Student: The target is a DUF892 family protein from Arthrobacter.

Its sequence is: MNESNIDGGTIDDNSLSAYLHSHLIAAAAGERLFEQAAKTWDGTPHGTTLSHLAAEVSADKAALHEFSDLMHLHMPAYKKPLSWISAQIGKLDPLNPLHSPDGATGQLALEGLISAVTGKSLLWKSLIILSRTDGRIDPDTVNRFLDRANEQIRELEALLLDTTPERLSTSDG

The starting minibinder is: SPVINLMRIIAYIFKQIAKRTSDPEKKKDLAFVLYIIVRVFGATSPEIARLATEGERNGDSVETFIRKLEDLAERLSQ

Folding the sequences together gives this model.
């Protein structure tokens, strides 16, 4: 019966704040990775899928930020460095592994995107558990985000598997 | 493994940014963000999580940490 931990600077709120803040930072990086992937696949039959996924990942980041605000959790003052770093990622040249969808580099890049969404799904699973004892967390909302993450993983797996022969089977050089 | 592939992507990206950044304060910010990203995305690997925790504790430069991350990714992919 430690429900009184909510307002007194409780260890639970401090730990939750650190956890959400870490995921917000990671989500900003993930957002840029998906945007780069969407650029890499632009003009291909699967480009619409990656463009849609990039938009969803961006919306998920915004939702997590709004969720943190609703819980009145303190956000450390790292927004300026994160903004600057995100801008630098956007300036990367074509030697970035995500700029080449063919061969082993493209295969490994798509697997990396799956891993990134899998990490995000752990956040939603954690929040579902916390919603059982914290009324600030709407379980229907966090379950919808988990379902969306699972769909994103499925779509990425389908894209990976549908295009594996193009990258690993036949070489046109 | 997918988590190793993600670590290689992250290392590549941060290496490119570090090469184009000479400001020591910006490099410290870059290292801080990198530790967090590696800890979050590498949480399912004890080796990767330990690397991120140790890098932060030791105050490793972004260049040093990237090298350690690349070395770990190579070792774990063998």
């Amino acid at each position: 019966m430690n429900e009184s931990n909510i307002d007194g600077g409780t260890i639970d709120d401090n730990s939750l704040s650190a956890y959400l803040h870490s995921h917000l930072i990671a989500a900003a990086a993930g957002e840029r990775l998906f945007e780069q992937a969407a650029k890499t696949w632009d003009g291909t039959p699967h480009g619409t899928t990656l463009s849609h996924l990039a938009a969803e990942v961006s919306a998920d980041k915004a939702a997590l930020h709004e969720f943190s605000d609703l819980m009145h959790l303190h956000m450390p003052a790292y927004k300026k460095p994160l903004s600057w770093i995100s801008a630098q990622i956007g300036k990367l040249d074509p030697l970035n592994p995500l700029h080449s969808p063919d061969g082993a580099t493209g295969q490994l890049a798509l697997e990396g995107l799956i891993s990134a969404v899998t990490g995000k799904s752990l956040l939603w699973k954690s929040l579902i558990i916390l919603s059982r004892t914290d009324g600030r967390i709407d379980p229907d909302t966090v379950n919808r985000f988990l379902d969306r993450a699972n769909e994103q993983i499925r779509e990425l797996e389908a894209l990976l598997l549908d295009t594996t022969p193009e990258r690993l089977s036949t070489s046109d050089g | 493994s997918p988590v190793i592939n993600l670590m290689r992507i992250i290392a590549y990206i941060f290496k490119q940014i570090a090469k184009r950044t000479s400001d020591p304060e910006k490099k410290k910010d870059l290292a801080f963000v990198l530790y967090i990203i590696v800890r979050v995305f590498g949480a399912t690997s004890p080796e990767i999580a330990r690397l991120a925790t140790e890098g932060e504790r030791n105050g490793d430069s972004v260049e040093t940490f990237i090298r350690k991350l690349e070395d770990l990714a190579e070792r774990l992919s063998q």

Where is the site?

Tutor: Two binder helices lie across the target's helical stretches around S22 to A29, W84 to I89 and L108 to A116, and reach the loop around L92 to P97. Every structure and binding outcome here is computed, not measured. Each design is compared with the template, the best design so far.

Student: What does L6A+Y12H do?

Tutor: Predicted binding is weaker. Binder L6 touches target G112, S115 and A116, whereas alanine reaches only G112. Binder H12 keeps target P97 but loses tyrosine's packing and backbone hydrogen bond with L95. Either mutation could be responsible.

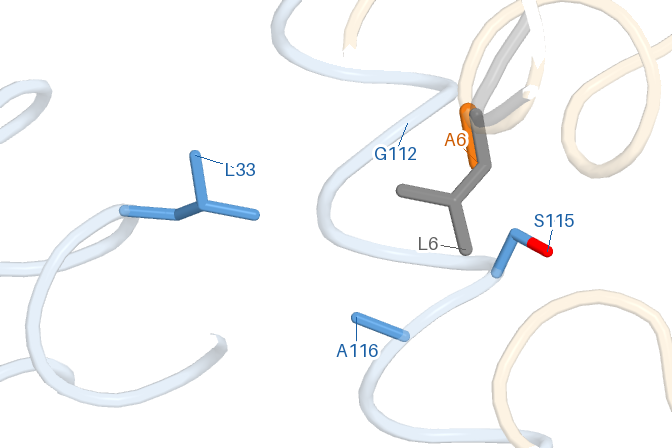
L6A beside target G112, S115 and A116, with the old side chain gray, the new one orange and target residues blue. In every panel, a dashed line is a polar contact in that particular model; only those that persist from model to model count as bonds in the text.

Student: And V40H?

Tutor: Predicted affinity falls sharply. Binder V40 nestles against target S22, H23 and A26. Histidine hydrogen-bonds to H23 but leaves the other two, suggesting that a compact fit matters more than the added bond.

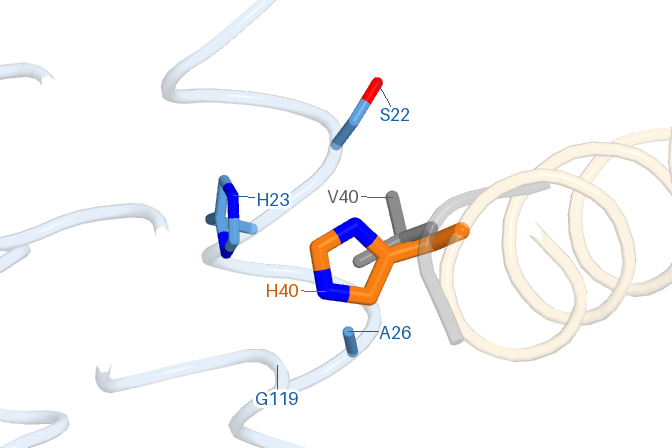
V40H with target S22, H23 and A26.

Student: What about N5S+F32E?

Tutor: Predicted binding is improved, and this becomes the template. Binder S5, like asparagine, touches target L108 and hydrogen-bonds to E111. Binder E32 gives up phenylalanine's contact with target Y78 and has no stable partner here. These contacts don't explain the gain.

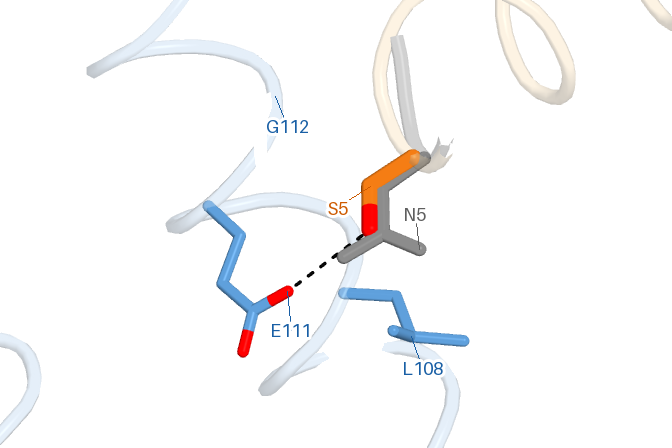
N5S with target L108 and E111.

Student: How does V33I+F41L fare?

Tutor: Predicted binding is essentially unchanged, so the template stays. Binder I33 keeps target I85 and adds I25 and Y78, while binder L41 keeps target A26 but loses A116. Gain and loss may cancel.

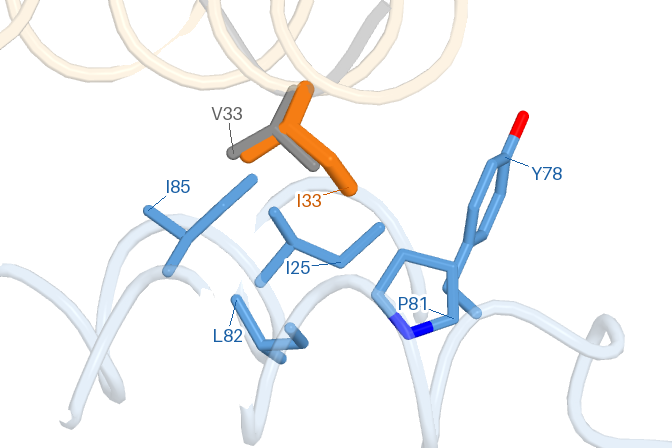
V33I with target I25, Y78 and I85.

Student: And I4V+I37V?

Tutor: The predicted effect is about neutral, and neither is kept. Binder position 4 has no lasting target contact either way. Binder I37 rests against target I25 and A29, which the shorter valine only grazes, an apparently tolerable trim.

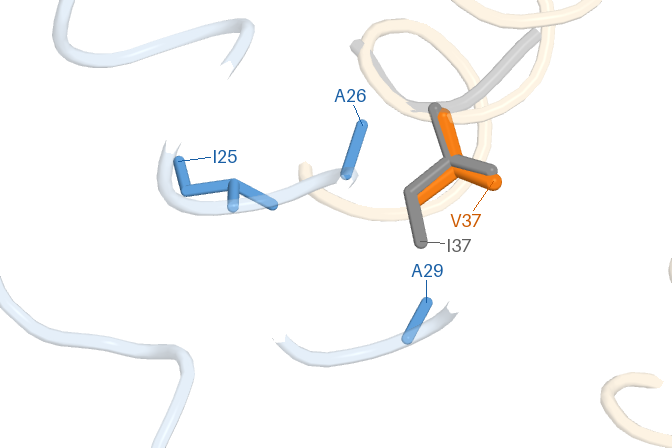
I37V with target I25, A26 and A29.

Student: What happens with Y12V?

Tutor: It is predicted to stabilize the complex and joins the template. Valine still touches target L95 and P97, without tyrosine's N96 contact or hydrogen bond to the L95 backbone. That bond appears dispensable, and a small nonpolar side chain may suit this loop better.

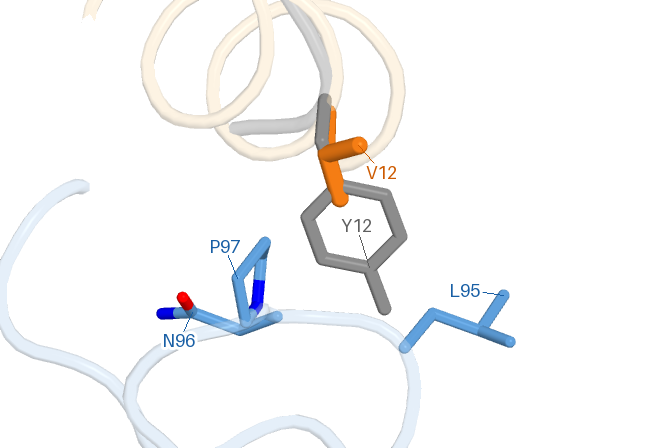
Y12V with target L95, N96 and P97.

Student: What about I10L+I17H?

Tutor: Predicted affinity rises, and both carry forward. Binder position 10 has no persistent target partner before or after. Binder position 17 trades target W84, Q88 and I89 for L92. Binder F14 also gains target L92, and binder I13 gains target P94. Closer engagement of this loop may help, though neither mutation is isolated.

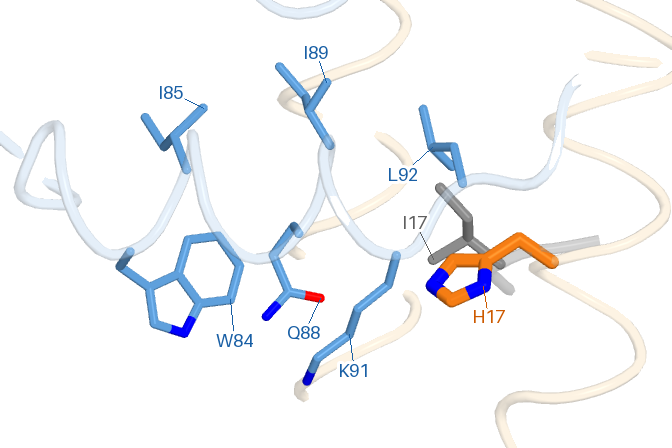
I17H with target W84, Q88, I89 and L92.

Student: And D29I?

Tutor: Predicted binding is about the same, so the template keeps D29. Both side chains lie against target K80 and W84, but only aspartate forms a salt bridge with K80. Nonpolar contact may compensate for losing it.

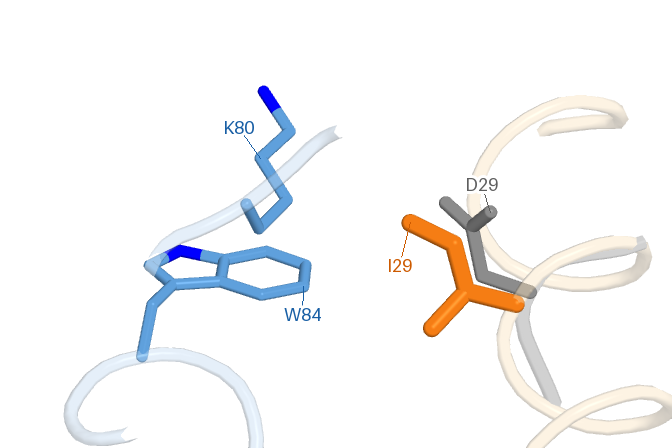
D29I with target K80 and W84.

Student: What does V12I+I37A do?

Tutor: It is predicted to destabilize the complex greatly. Binder position 12 retains target N96 and P97, but binder A37 loses hold of target I25 and A29. Alanine probably leaves a gap that valine could still partly fill, although V12I may contribute.

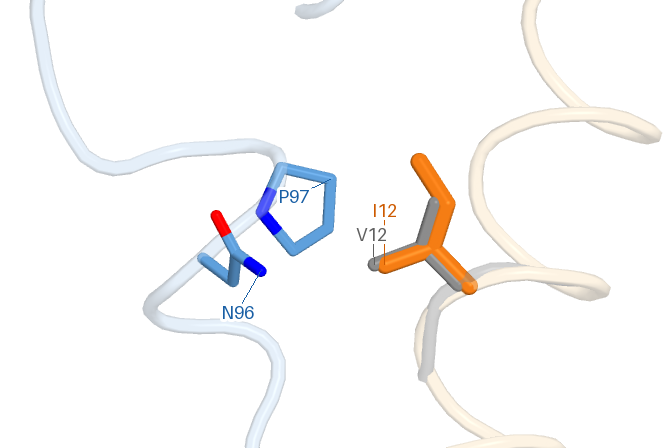
V12I with target N96 and P97.

Student: How about Q16H+E32K?

Tutor: The predicted effect is negative. In the current template, binder Q16 hydrogen-bonds to target N96, and binder E32 forms a salt bridge with target K79. Both links vanish: histidine merely brushes target L92 and L95, and lysine, now sharing K79's charge, finds no regular partner. Either loss could matter.

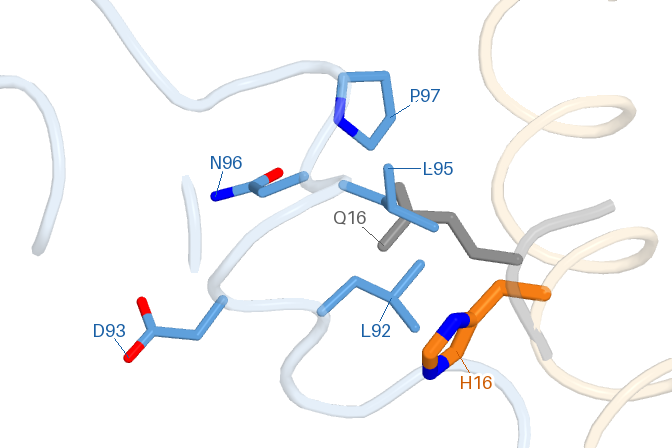
Q16H with target L92, L95 and N96.

Student: And P2T+T44W?

Tutor: Predicted binding is much weaker. Binder P2 touches target E111 and S115, while threonine keeps only S115. Binder T44 skims target T118 and L122, and tryptophan instead just reaches S115. The binder shifts, separating its L6 from target A116 and its I9 from target P97 and L98. Tryptophan's bulk or the loss of proline's rigidity might cause that movement.

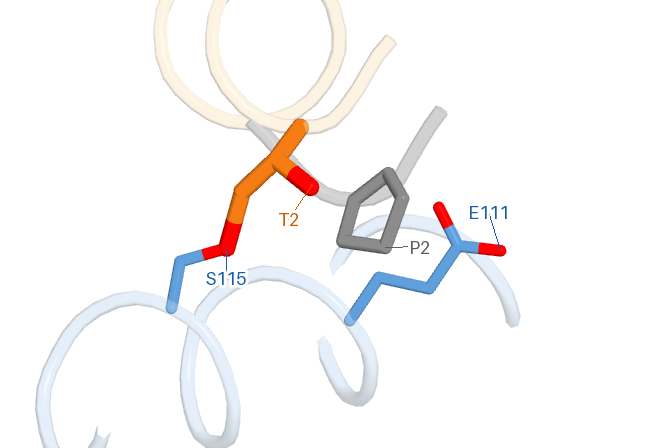
P2T with target E111 and S115.

Student: What happens with V3T+L6R?

Tutor: Predicted affinity falls steeply. Binder position 3 loses a faint contact with target S115. Arginine forms a salt bridge with target E111 and a hydrogen bond to S115, but abandons leucine's seat on G112 and A116. The binder moves, and its S5 loses the bond to target E111. The new polar links seem a poor substitute for leucine's fit.

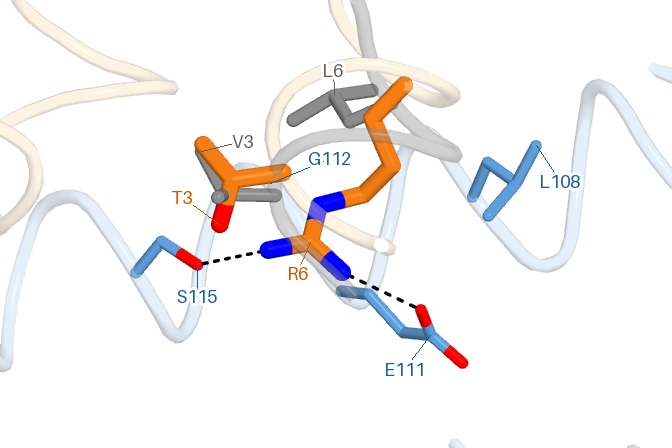
V3T+L6R with target E111, G112 and S115, the old binder overlaid on the new pose.

Student: What about L6F+Q16T?

Tutor: The predicted effect is strongly negative. Binder F6 keeps target G112 and S115 but exchanges A116 for L33. Binder T16 touches target L95 in place of glutamine's hydrogen bond to N96. The ring may fit poorly, but the missing bond is another candidate.

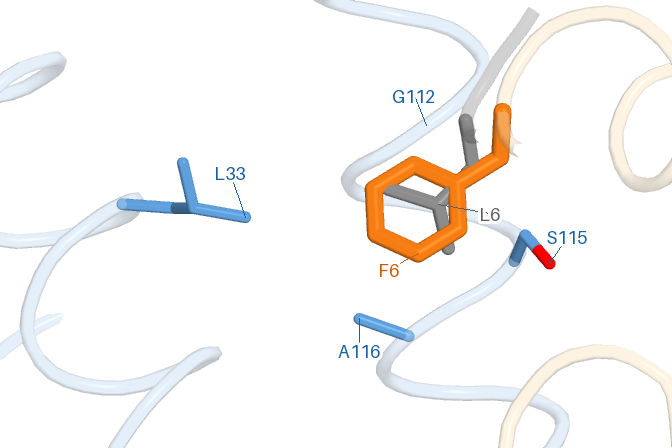
L6F with target L33, G112, S115 and A116.

Student: And H17I+I37V?

Tutor: Predicted binding is reduced. Binder position 17 leaves target L92 for Q88 and I89, binder I13 loses target L92 and P94, and binder V37 keeps target A29 but not I25. Since I37V is tolerated in an earlier design, losing histidine is the likelier cause, though the templates differ.

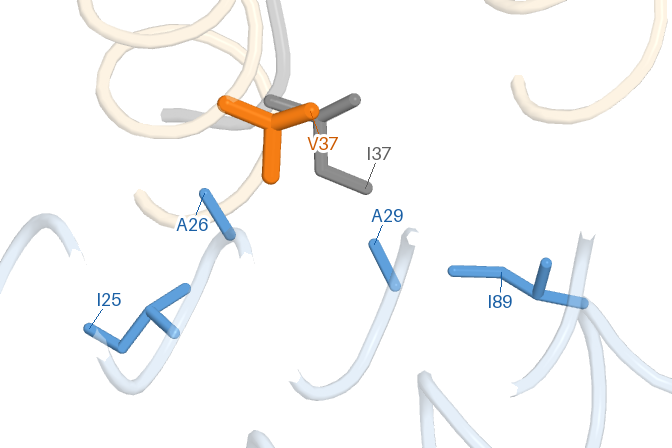
I37V with target I25, A29 and I89.

Student: How does V40L+F41M fare?

Tutor: Predicted binding is greatly reduced. In the template, binder V40 covers target S22, H23 and A26, and binder F41 spans target A26 and A116. The new design cannot be placed reliably, so its contacts are unknown. Crowding at position 40 would be consistent with V40H, but F41M could also matter.

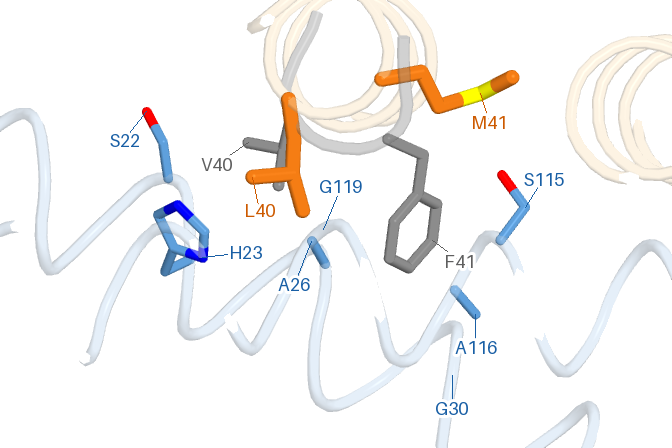
V40L+F41M overlaid on the template's pose, with target S22, H23, A26 and A116.

Student: Which design is best overall?

Tutor: The one carrying N5S+I10L+Y12V+I17H+F32E. Its predicted binding is far stronger than the starting design's, and its interface is modelled with confidence.

Its sequence is: SPVISLMRILAVIFKQHAKRTSDPEKKKDLAEVLYIIVRVFGATSPEIARLATEGERNGDSVETFIRKLEDLAERLSQ

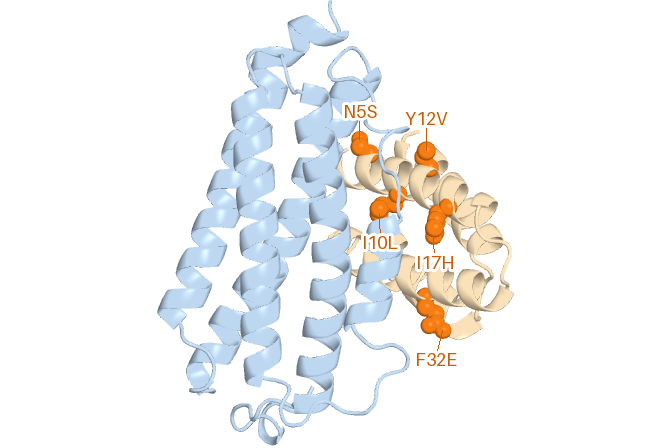
The final complex, with the target pale blue, the binder pale orange and side chains that differ from the start as orange spheres.

Student: So what does this target want from a binder?

Tutor: The predictions favor closely fitted nonpolar side chains against the target's helices: binder L6 on target G112, S115 and A116, binder I37 on target I25 and A29, and binder V40 on target S22, H23 and A26, with F41 or perhaps leucine beside it.

Along the target's L92 to P97 loop, they favor the binder's compact V12, nonpolar I13 and probably H17. Polar links accompany this packing, from binder S5, Q16 and E32 to target E111, N96 and K79 respectively, though their individual worth is uncertain.

They disfavor histidine at binder position 40. Paired mutations also caution against leucine there, alanine at 37, replacing Q16, and alanine, arginine or phenylalanine at 6. Above all, they argue against giving up a snug nonpolar fit to gain a hydrogen bond or salt bridge.